# Reading a nanobody interface on a Fis-like protein, edit by edit

The target is a putative Fis-like DNA-binding protein, or possibly one domain of it: MPNRTYDIAYCIEQNLVLYFRTLDGQPAANVYGMVLRQVEKPMLEVVMAQCGGNQSKAADMLGINRNTLRKKLTEHGLL

The starting binder is a nanobody of 124 residues: AVQLQASGGGFVQPGGSLRLSCAASGFTNPPIGMGWFRQAPGKEREFVSYIFLRIGITYYEDSVKGRFTISRDNSKNTVYLQMNSLRAEDTATYYCAAATGIGDIRDPNAPFYWGQGTQVTVSS

Backbone model:
């Protein structure tokens, strides 16, 4: 059972509040992509490791097609 | 330059034990996983064991399960293979492998960095 400290949603909220507080007059940029890349990379690492590097099994576990998975793995430098 | 320094091979009687070690150096980014393959003369290089260094998940080839144990010491960038209950068919050159990506860990043609190998000979 997740508690508040390990809740993904809570962690994202707290980090973004801090991010906006530290901008100090600088414009925010690419927030959507920034958050997604940080969430995607650990998710892909753990699932791929659970599958022993088998992309077909990992894609099924993740609920995405193999070509999408391969693209994301490449984008995150995991291949 | 990337280096994988494997050691710990030797001659041992059946039923004996050996402990292999492999120290990694020269990686710009730490490897994601490390493992061991082996090759007997006239045979293809075959998977033995693998560990994902940060996550700690381990894999073993079926014929070594229960006899071999892979472990890591991340403070030394080193992995170990404890080989117990050794058999004649374990005789081979053992190669340390490291990967900076997550490919098929059992495929010797995956893009691994390789060490020079250390000989294990099990003979009465």

The site on the target combines a helical stretch (Glu45, Val46, Met48, Ala49, Gln50 and Cys51) with the loop residues Gly52, Gly53, Leu78 and Leu79. Numbering runs sequentially along each chain, without an antibody scheme.

The nanobody reaches this site with two of its binding loops. In CDR2, Phe52, Ile55 and Ile57 lie against the target's helix, Arg54 forms a salt bridge, and Tyr59 hydrogen-bonds to the target's backbone. In CDR3, Ile102 and Ile105 each pair a packing contact with a backbone hydrogen bond.

All structures and binding effects here are computed, and however plausible they look, none has been measured. Each mutant is built on the template, meaning the best design so far, and compared with it.

## Tyrosine in place of Ile102

If the starting design acquires tyrosine in place of Ile102, which way does binding move? Sharply upward, the prediction says.

Isoleucine at this CDR3 position rests on the target's Met48 and makes a backbone hydrogen bond with Leu78. Tyrosine keeps both and also packs against Glu45 and Leu78, suggesting that its broad ring covers the patch better. The binder's Phe52 also gains contact with the target's Gly52, and its Ile55 with Ala49. This mutant becomes the template.

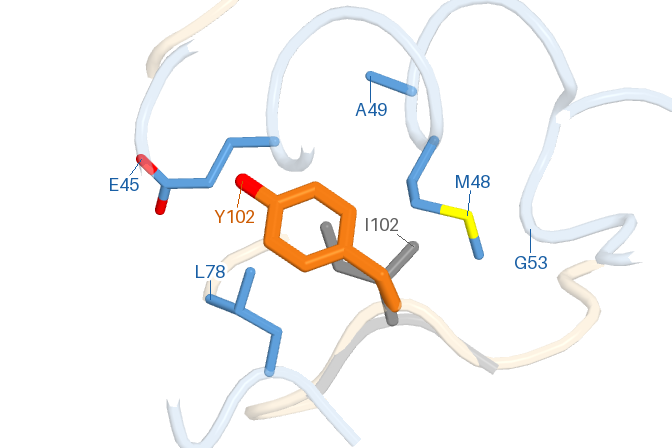
Tyrosine (orange, new) in place of Ile102 (gray, old), with the target's Glu45, Met48, Ala49, Gly53 and Leu78 in blue. In every panel, a dashed line is a polar contact in that particular model; the text follows the consensus of the predictions, so the two can differ.

## Valine in place of Ile57

Is valine in place of Ile57 tolerated without loss of affinity? No, predicted affinity falls.

Isoleucine reaches from CDR2 to the target's Ala49 and Gln50. Valine, one carbon shorter, only grazes them, so reach probably matters here. The template keeps Ile57.

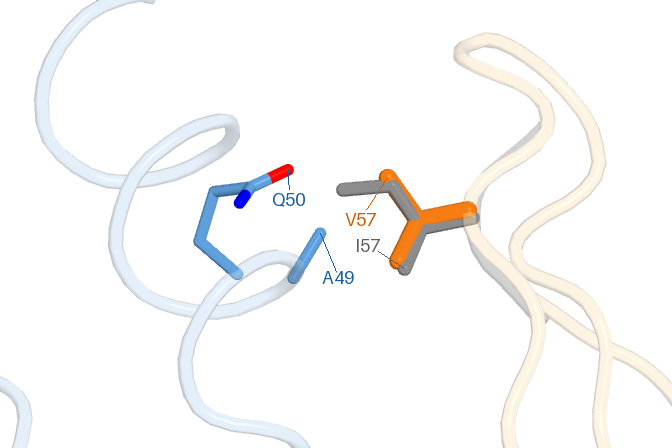
Valine in place of Ile57, beside the target's Ala49 and Gln50.

## Histidine in place of Asp104

Does histidine in place of Asp104 leave the target bound more firmly? No, the modelled hold is weaker.

Both residues sit in CDR3 at the fringe of the target's Gly52 and Gly53. The edit trades a negative charge for a ring, but the contacts do not explain the loss. Asp104 stays.

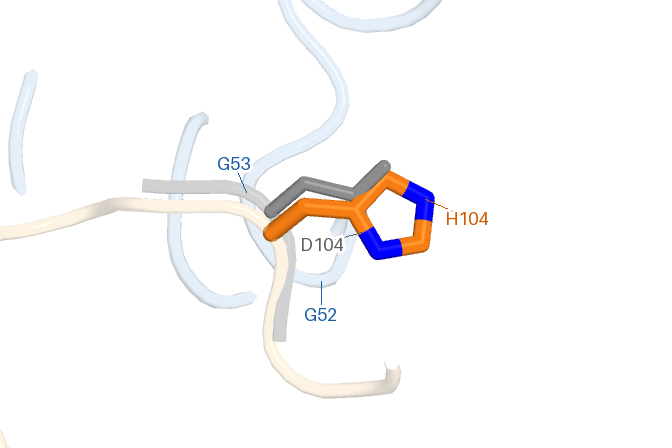
Histidine in place of Asp104, with the target's Gly52 and Gly53.

## Asparagine in place of Tyr102

Is asparagine in place of Tyr102 harmful or helpful? Very harmful, by prediction.

Tyrosine spans the target's Glu45, Met48 and Leu78, a surface that a small polar amide probably cannot cover. The mutant cannot be placed reliably on the target, so its contacts are unknown. The template is unchanged.

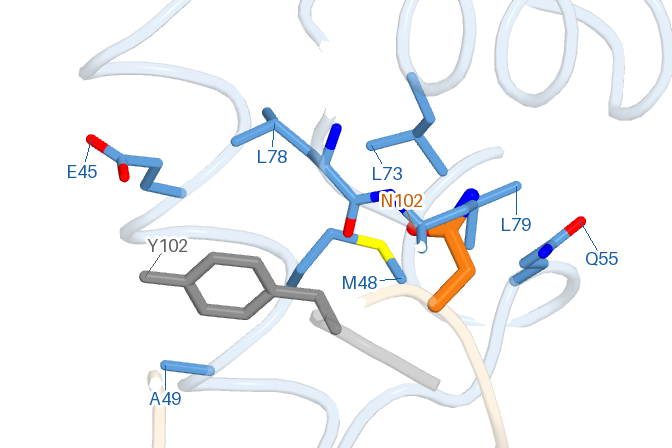
Asparagine in place of Tyr102, overlaid on the template's pose, with target residues including Glu45, Met48 and Leu78.

## Methionine in place of Tyr102

What impact does methionine in place of Tyr102 have on binding? The computed effect is strongly negative.

Methionine keeps tyrosine's packing partners and backbone hydrogen bond, and even adds the target's Ala49, although the binder's Ile55 loses its own contact there. A flexible chain may touch the same residues without fitting them as well as a flat ring. Tyr102 remains.

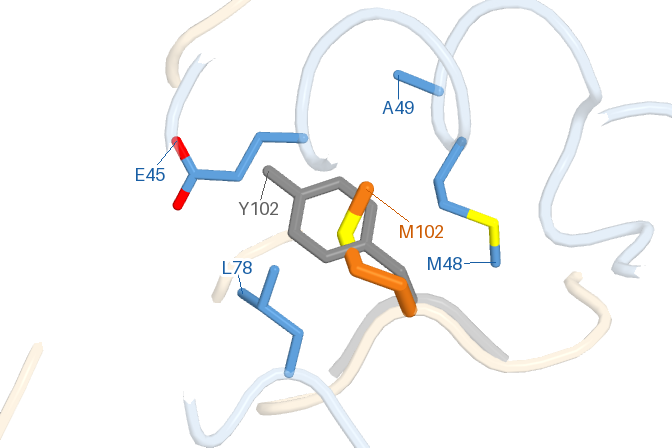
Methionine in place of Tyr102, among the target's Glu45, Met48, Ala49 and Leu78.

## Leucine in place of Ile55, isoleucine in place of Gly103

Suppose the template takes leucine in place of Ile55 and isoleucine in place of Gly103: where does binding go? It is predicted to rise.

In CDR2, leucine still leans on the target's Val46 but gives up Ala49. In CDR3, isoleucine only brushes the target's Gly52 and Gly53, as glycine does. These contacts offer no clear reason for the gain, and neither edit can be credited alone. Both enter the template.

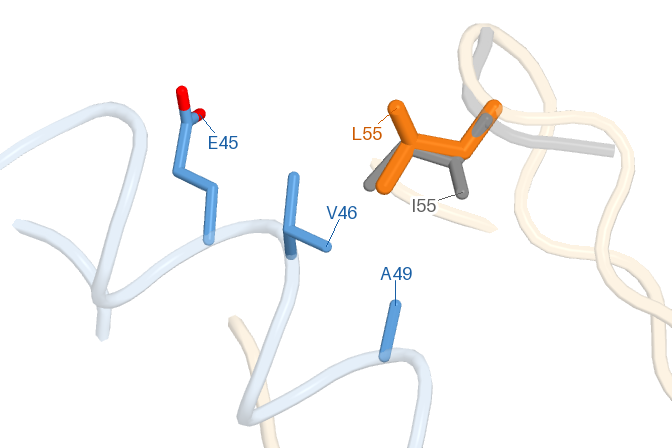
Leucine in place of Ile55, near the target's Glu45, Val46 and Ala49.

## Glycine in place of Leu55, valine in place of Ile57

Can the binder accept glycine in place of Leu55 and valine in place of Ile57 without losing affinity? No, computed affinity drops steeply.

Glycine has no side chain to replace leucine's contact with the target's Val46, and valine draws back from Ala49. A hydrogen bond that this template makes between its Tyr102 and the target's Glu45 also disappears. Thinner packing along the helix is a likely cause, and neither edit is kept.

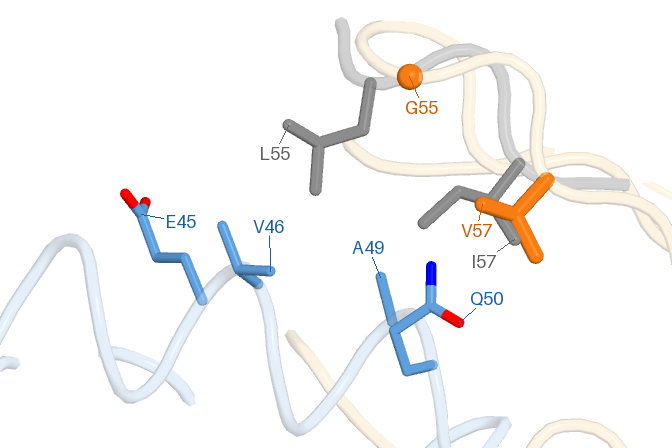
Glycine in place of Leu55 and valine in place of Ile57, with the target's Glu45, Val46, Ala49 and Gln50.

## Threonine in place of Asp104, serine in place of Ile105

Is the target held more firmly with threonine in place of Asp104 and serine in place of Ile105? No, far less firmly, according to the prediction.

Binder position 104 stays at the margin of the site. Serine preserves isoleucine's backbone hydrogen bond with the target's Gly52 and adds one from its hydroxyl, but loses the packing there. The polar bond may be a poor exchange for nonpolar contact, though either edit could contribute. Both are dropped.

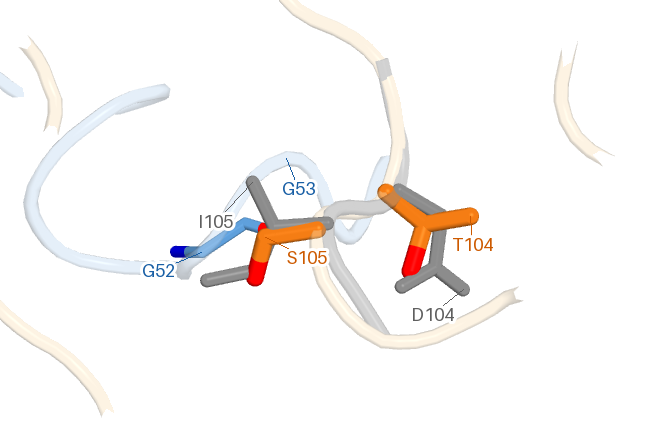
Threonine in place of Asp104 and serine in place of Ile105, by the target's Gly52 and Gly53.

## Valine in place of Ile103

Does valine in place of Ile103 hurt or help? Apparently neither, as predicted binding is about the same.

Both branched side chains merely skim the target's Gly52 and Gly53, so the missing carbon probably has little to do at the interface. The template retains Ile103.

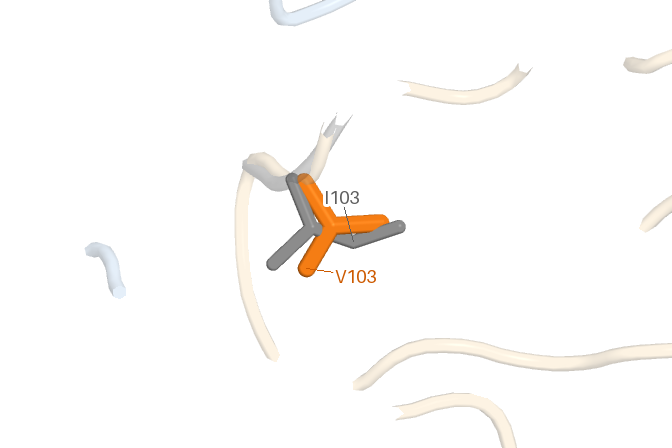
Valine in place of Ile103, with no target residue near enough to draw.

## Alanine in place of Tyr102 and Pro108

How does alanine in place of both Tyr102 and Pro108 affect binding? The expected effect is severely negative.

Alanine lacks the hydroxyl that bonds to the target's Glu45 and the ring that, in this template, covers Glu45, Met48, Ala49 and Leu78. The binder's Pro108 has no lasting target contact, though it might shape CDR3. No dependable bound structure emerges, so the missing tyrosine is only the leading suspect. Neither edit carries forward.

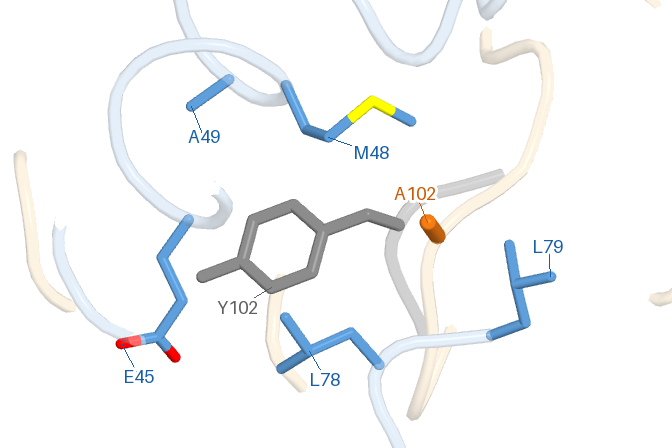
Alanine in place of Tyr102, overlaid on the template's pose, with the target's Glu45, Met48, Ala49, Leu78 and Leu79.

## Phenylalanine in place of Gly101, threonine in place of Ile105

If the template gains phenylalanine in place of Gly101 and threonine in place of Ile105, which way does binding shift? Downward, by prediction.

Phenylalanine settles against the target's Leu78 and Leu79, which glycine hardly reaches. Threonine keeps isoleucine's contacts with the target's Gly52 and adds a hydrogen bond to its backbone. However, the binder's Tyr102 loses its hydrogen bond to Glu45, so the new contacts may come at the expense of existing ones. The template stands.

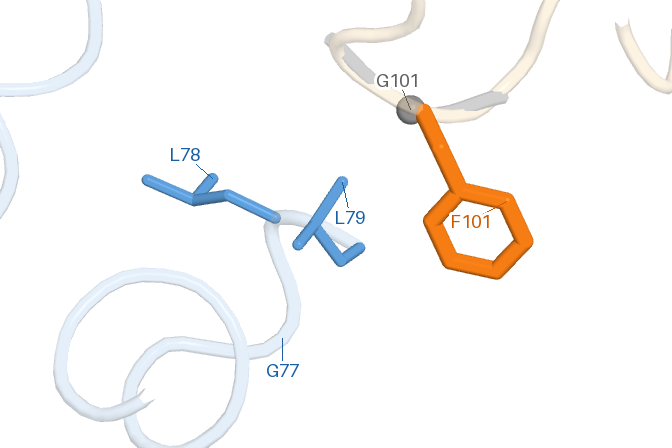
Phenylalanine in place of Gly101, beside the target's Gly77, Leu78 and Leu79.

## Asparagine in place of Ile105

Does affinity hold up with asparagine in place of Ile105? No, modelled affinity declines.

Asparagine retains both the backbone hydrogen bond and the packing with the target's Gly52, so the contacts alone give no explanation. One possibility is that an amide costs more to pull out of water than a hydrocarbon does. Ile105 stays.

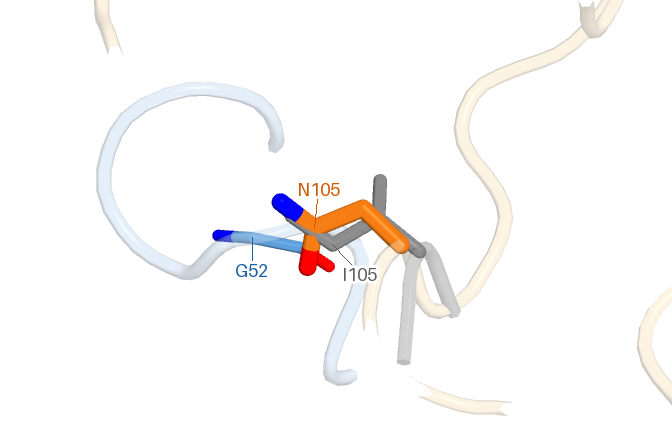
Asparagine in place of Ile105, next to the target's Gly52.

## Serine in place of Leu55, arginine in place of Tyr102

Do serine in place of Leu55 and arginine in place of Tyr102 tighten the grip on the target? No, the predicted grip is much looser.

Leucine's contact with the target's Val46 and tyrosine's with the patch around Met48 are largely nonpolar. A small hydroxyl group and a long charged chain plausibly suit those surfaces poorly, but the mutant's placement is too uncertain to tell. Both edits are set aside.

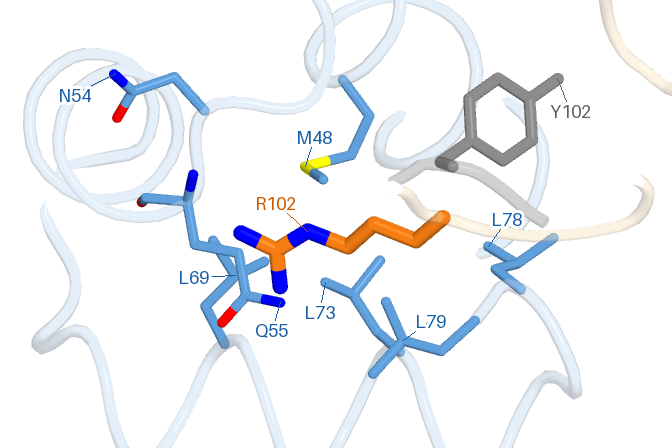
Arginine in place of Tyr102, overlaid on the template's pose, with target residues including Met48, Leu73 and Leu78.

## Asparagine in place of Arg54 and Asp104

Is asparagine in place of both Arg54 and Asp104 harmful or helpful? Harmful, the computation suggests.

Arginine in CDR2 forms a salt bridge with the target's Glu45, whereas the shorter, neutral asparagine finds no stable partner. Glu45 also loses its hydrogen bond from the binder's Tyr102, while binder position 104 remains peripheral. Releasing Glu45 is a reasonable explanation, although the two edits are not separated. The template takes neither.

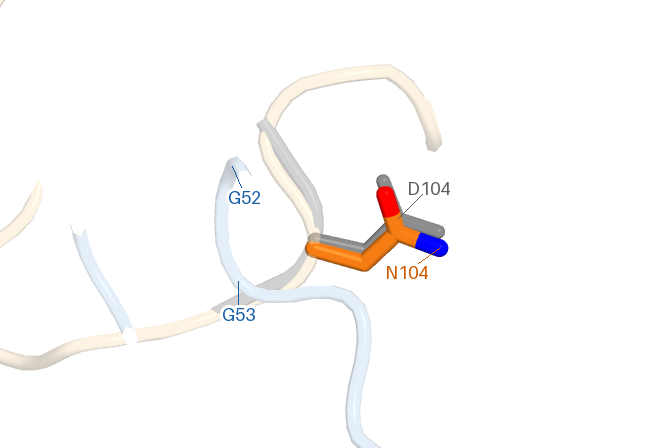
Asparagine in place of Asp104, with the target's Gly52 and Gly53.

## Serine in place of Tyr59

What does serine in place of Tyr59 do to binding? The predicted impact is negligible.

Tyrosine at this CDR2 position hydrogen-bonds to the target's backbone at Ala49, Gln50 and Gly52, and lies against Gly52. Serine sustains none of this, which suggests that tyrosine's contacts bring little net benefit. Tyr59 remains in the template.

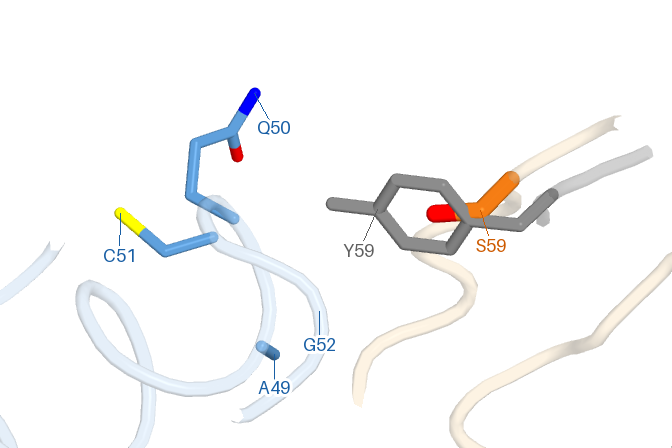
Serine in place of Tyr59, with the target's Ala49, Gln50, Cys51 and Gly52.

## Leucine in place of Tyr59

Were the template to carry leucine in place of Tyr59, where would binding head? Far downward, the prediction indicates.

Leucine still touches the target's Gly52 but makes none of tyrosine's hydrogen bonds. Their loss cannot be the whole reason, since serine gives them up too. Perhaps leucine shields polar backbone groups without offering a partner, while serine leaves them open to water. The edit is not kept.

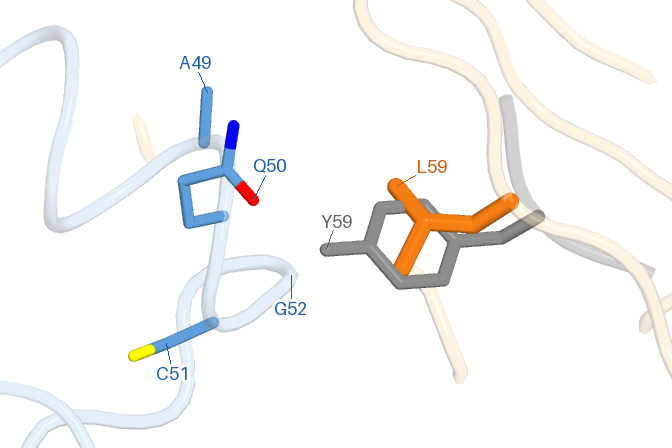
Leucine in place of Tyr59, with the target's Ala49, Gln50, Cys51 and Gly52.

## Histidine in place of Tyr59

Is histidine in place of Tyr59 tolerated without loss of affinity? Yes, and predicted affinity even improves.

Histidine keeps the packing on the target's Gly52, and of tyrosine's hydrogen bonds it retains the one to Ala49. Its smaller polar ring may fit this stretch of backbone more comfortably while still offering it a partner. This mutant becomes the template.

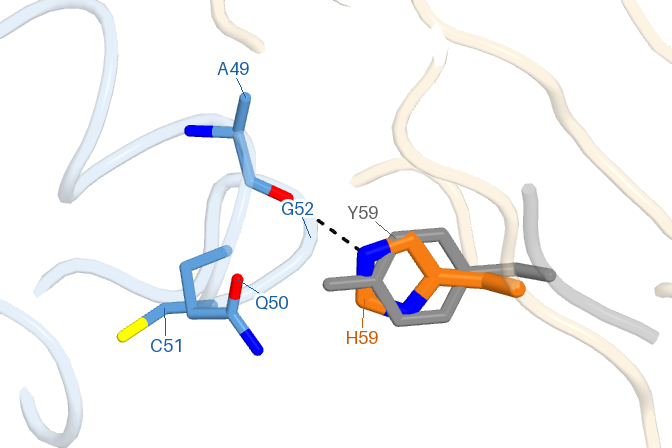
Histidine in place of Tyr59, with the target's Ala49, Gln50, Cys51 and Gly52.

## What this target wants from a binder

The best design of the series carries Leu55, His59, Tyr102 and Ile103. It ranks far above the start, and its interface is predicted with confidence.

Its sequence is: AVQLQASGGGFVQPGGSLRLSCAASGFTNPPIGMGWFRQAPGKEREFVSYIFLRLGITHYEDSVKGRFTISRDNSKNTVYLQMNSLRAEDTATYYCAAATGYIDIRDPNAPFYWGQGTQVTVSS

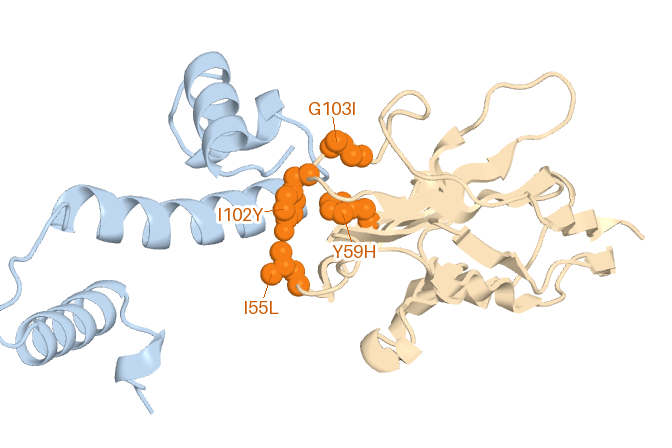
The whole final complex, with the target in pale blue, the binder in pale orange and the side chains that differ from the start as orange spheres.

Above all, the predictions favor tyrosine at binder position 102. Its ring covers the target's Glu45, Met48, Ala49 and Leu78, its hydroxyl bonds to Glu45, and its backbone pairs with Leu78. Isoleucine, methionine and asparagine all fall far short. Elsewhere in CDR3, they favor nonpolar Ile105 against the target's Gly52, and every mutant with a polar residue there ranks lower. Binder position 103 accepts isoleucine or valine, while Asp104 seems worth keeping despite its scant contact.

In CDR2, the predictions favor full-sized aliphatic side chains at positions 55 and 57, facing the target's Val46 and Ala49, and probably a positive charge at 54, opposite Glu45. Binder position 59 does best with histidine, a compact ring that can hydrogen-bond to the target's backbone.

The changes to avoid, on this computed evidence, are removing the ring at 102, trimming the side chains that meet the helix and placing leucine at 59. Extra contacts are no guarantee of better predicted binding, which seems to depend more on how well each side chain suits the surface it covers.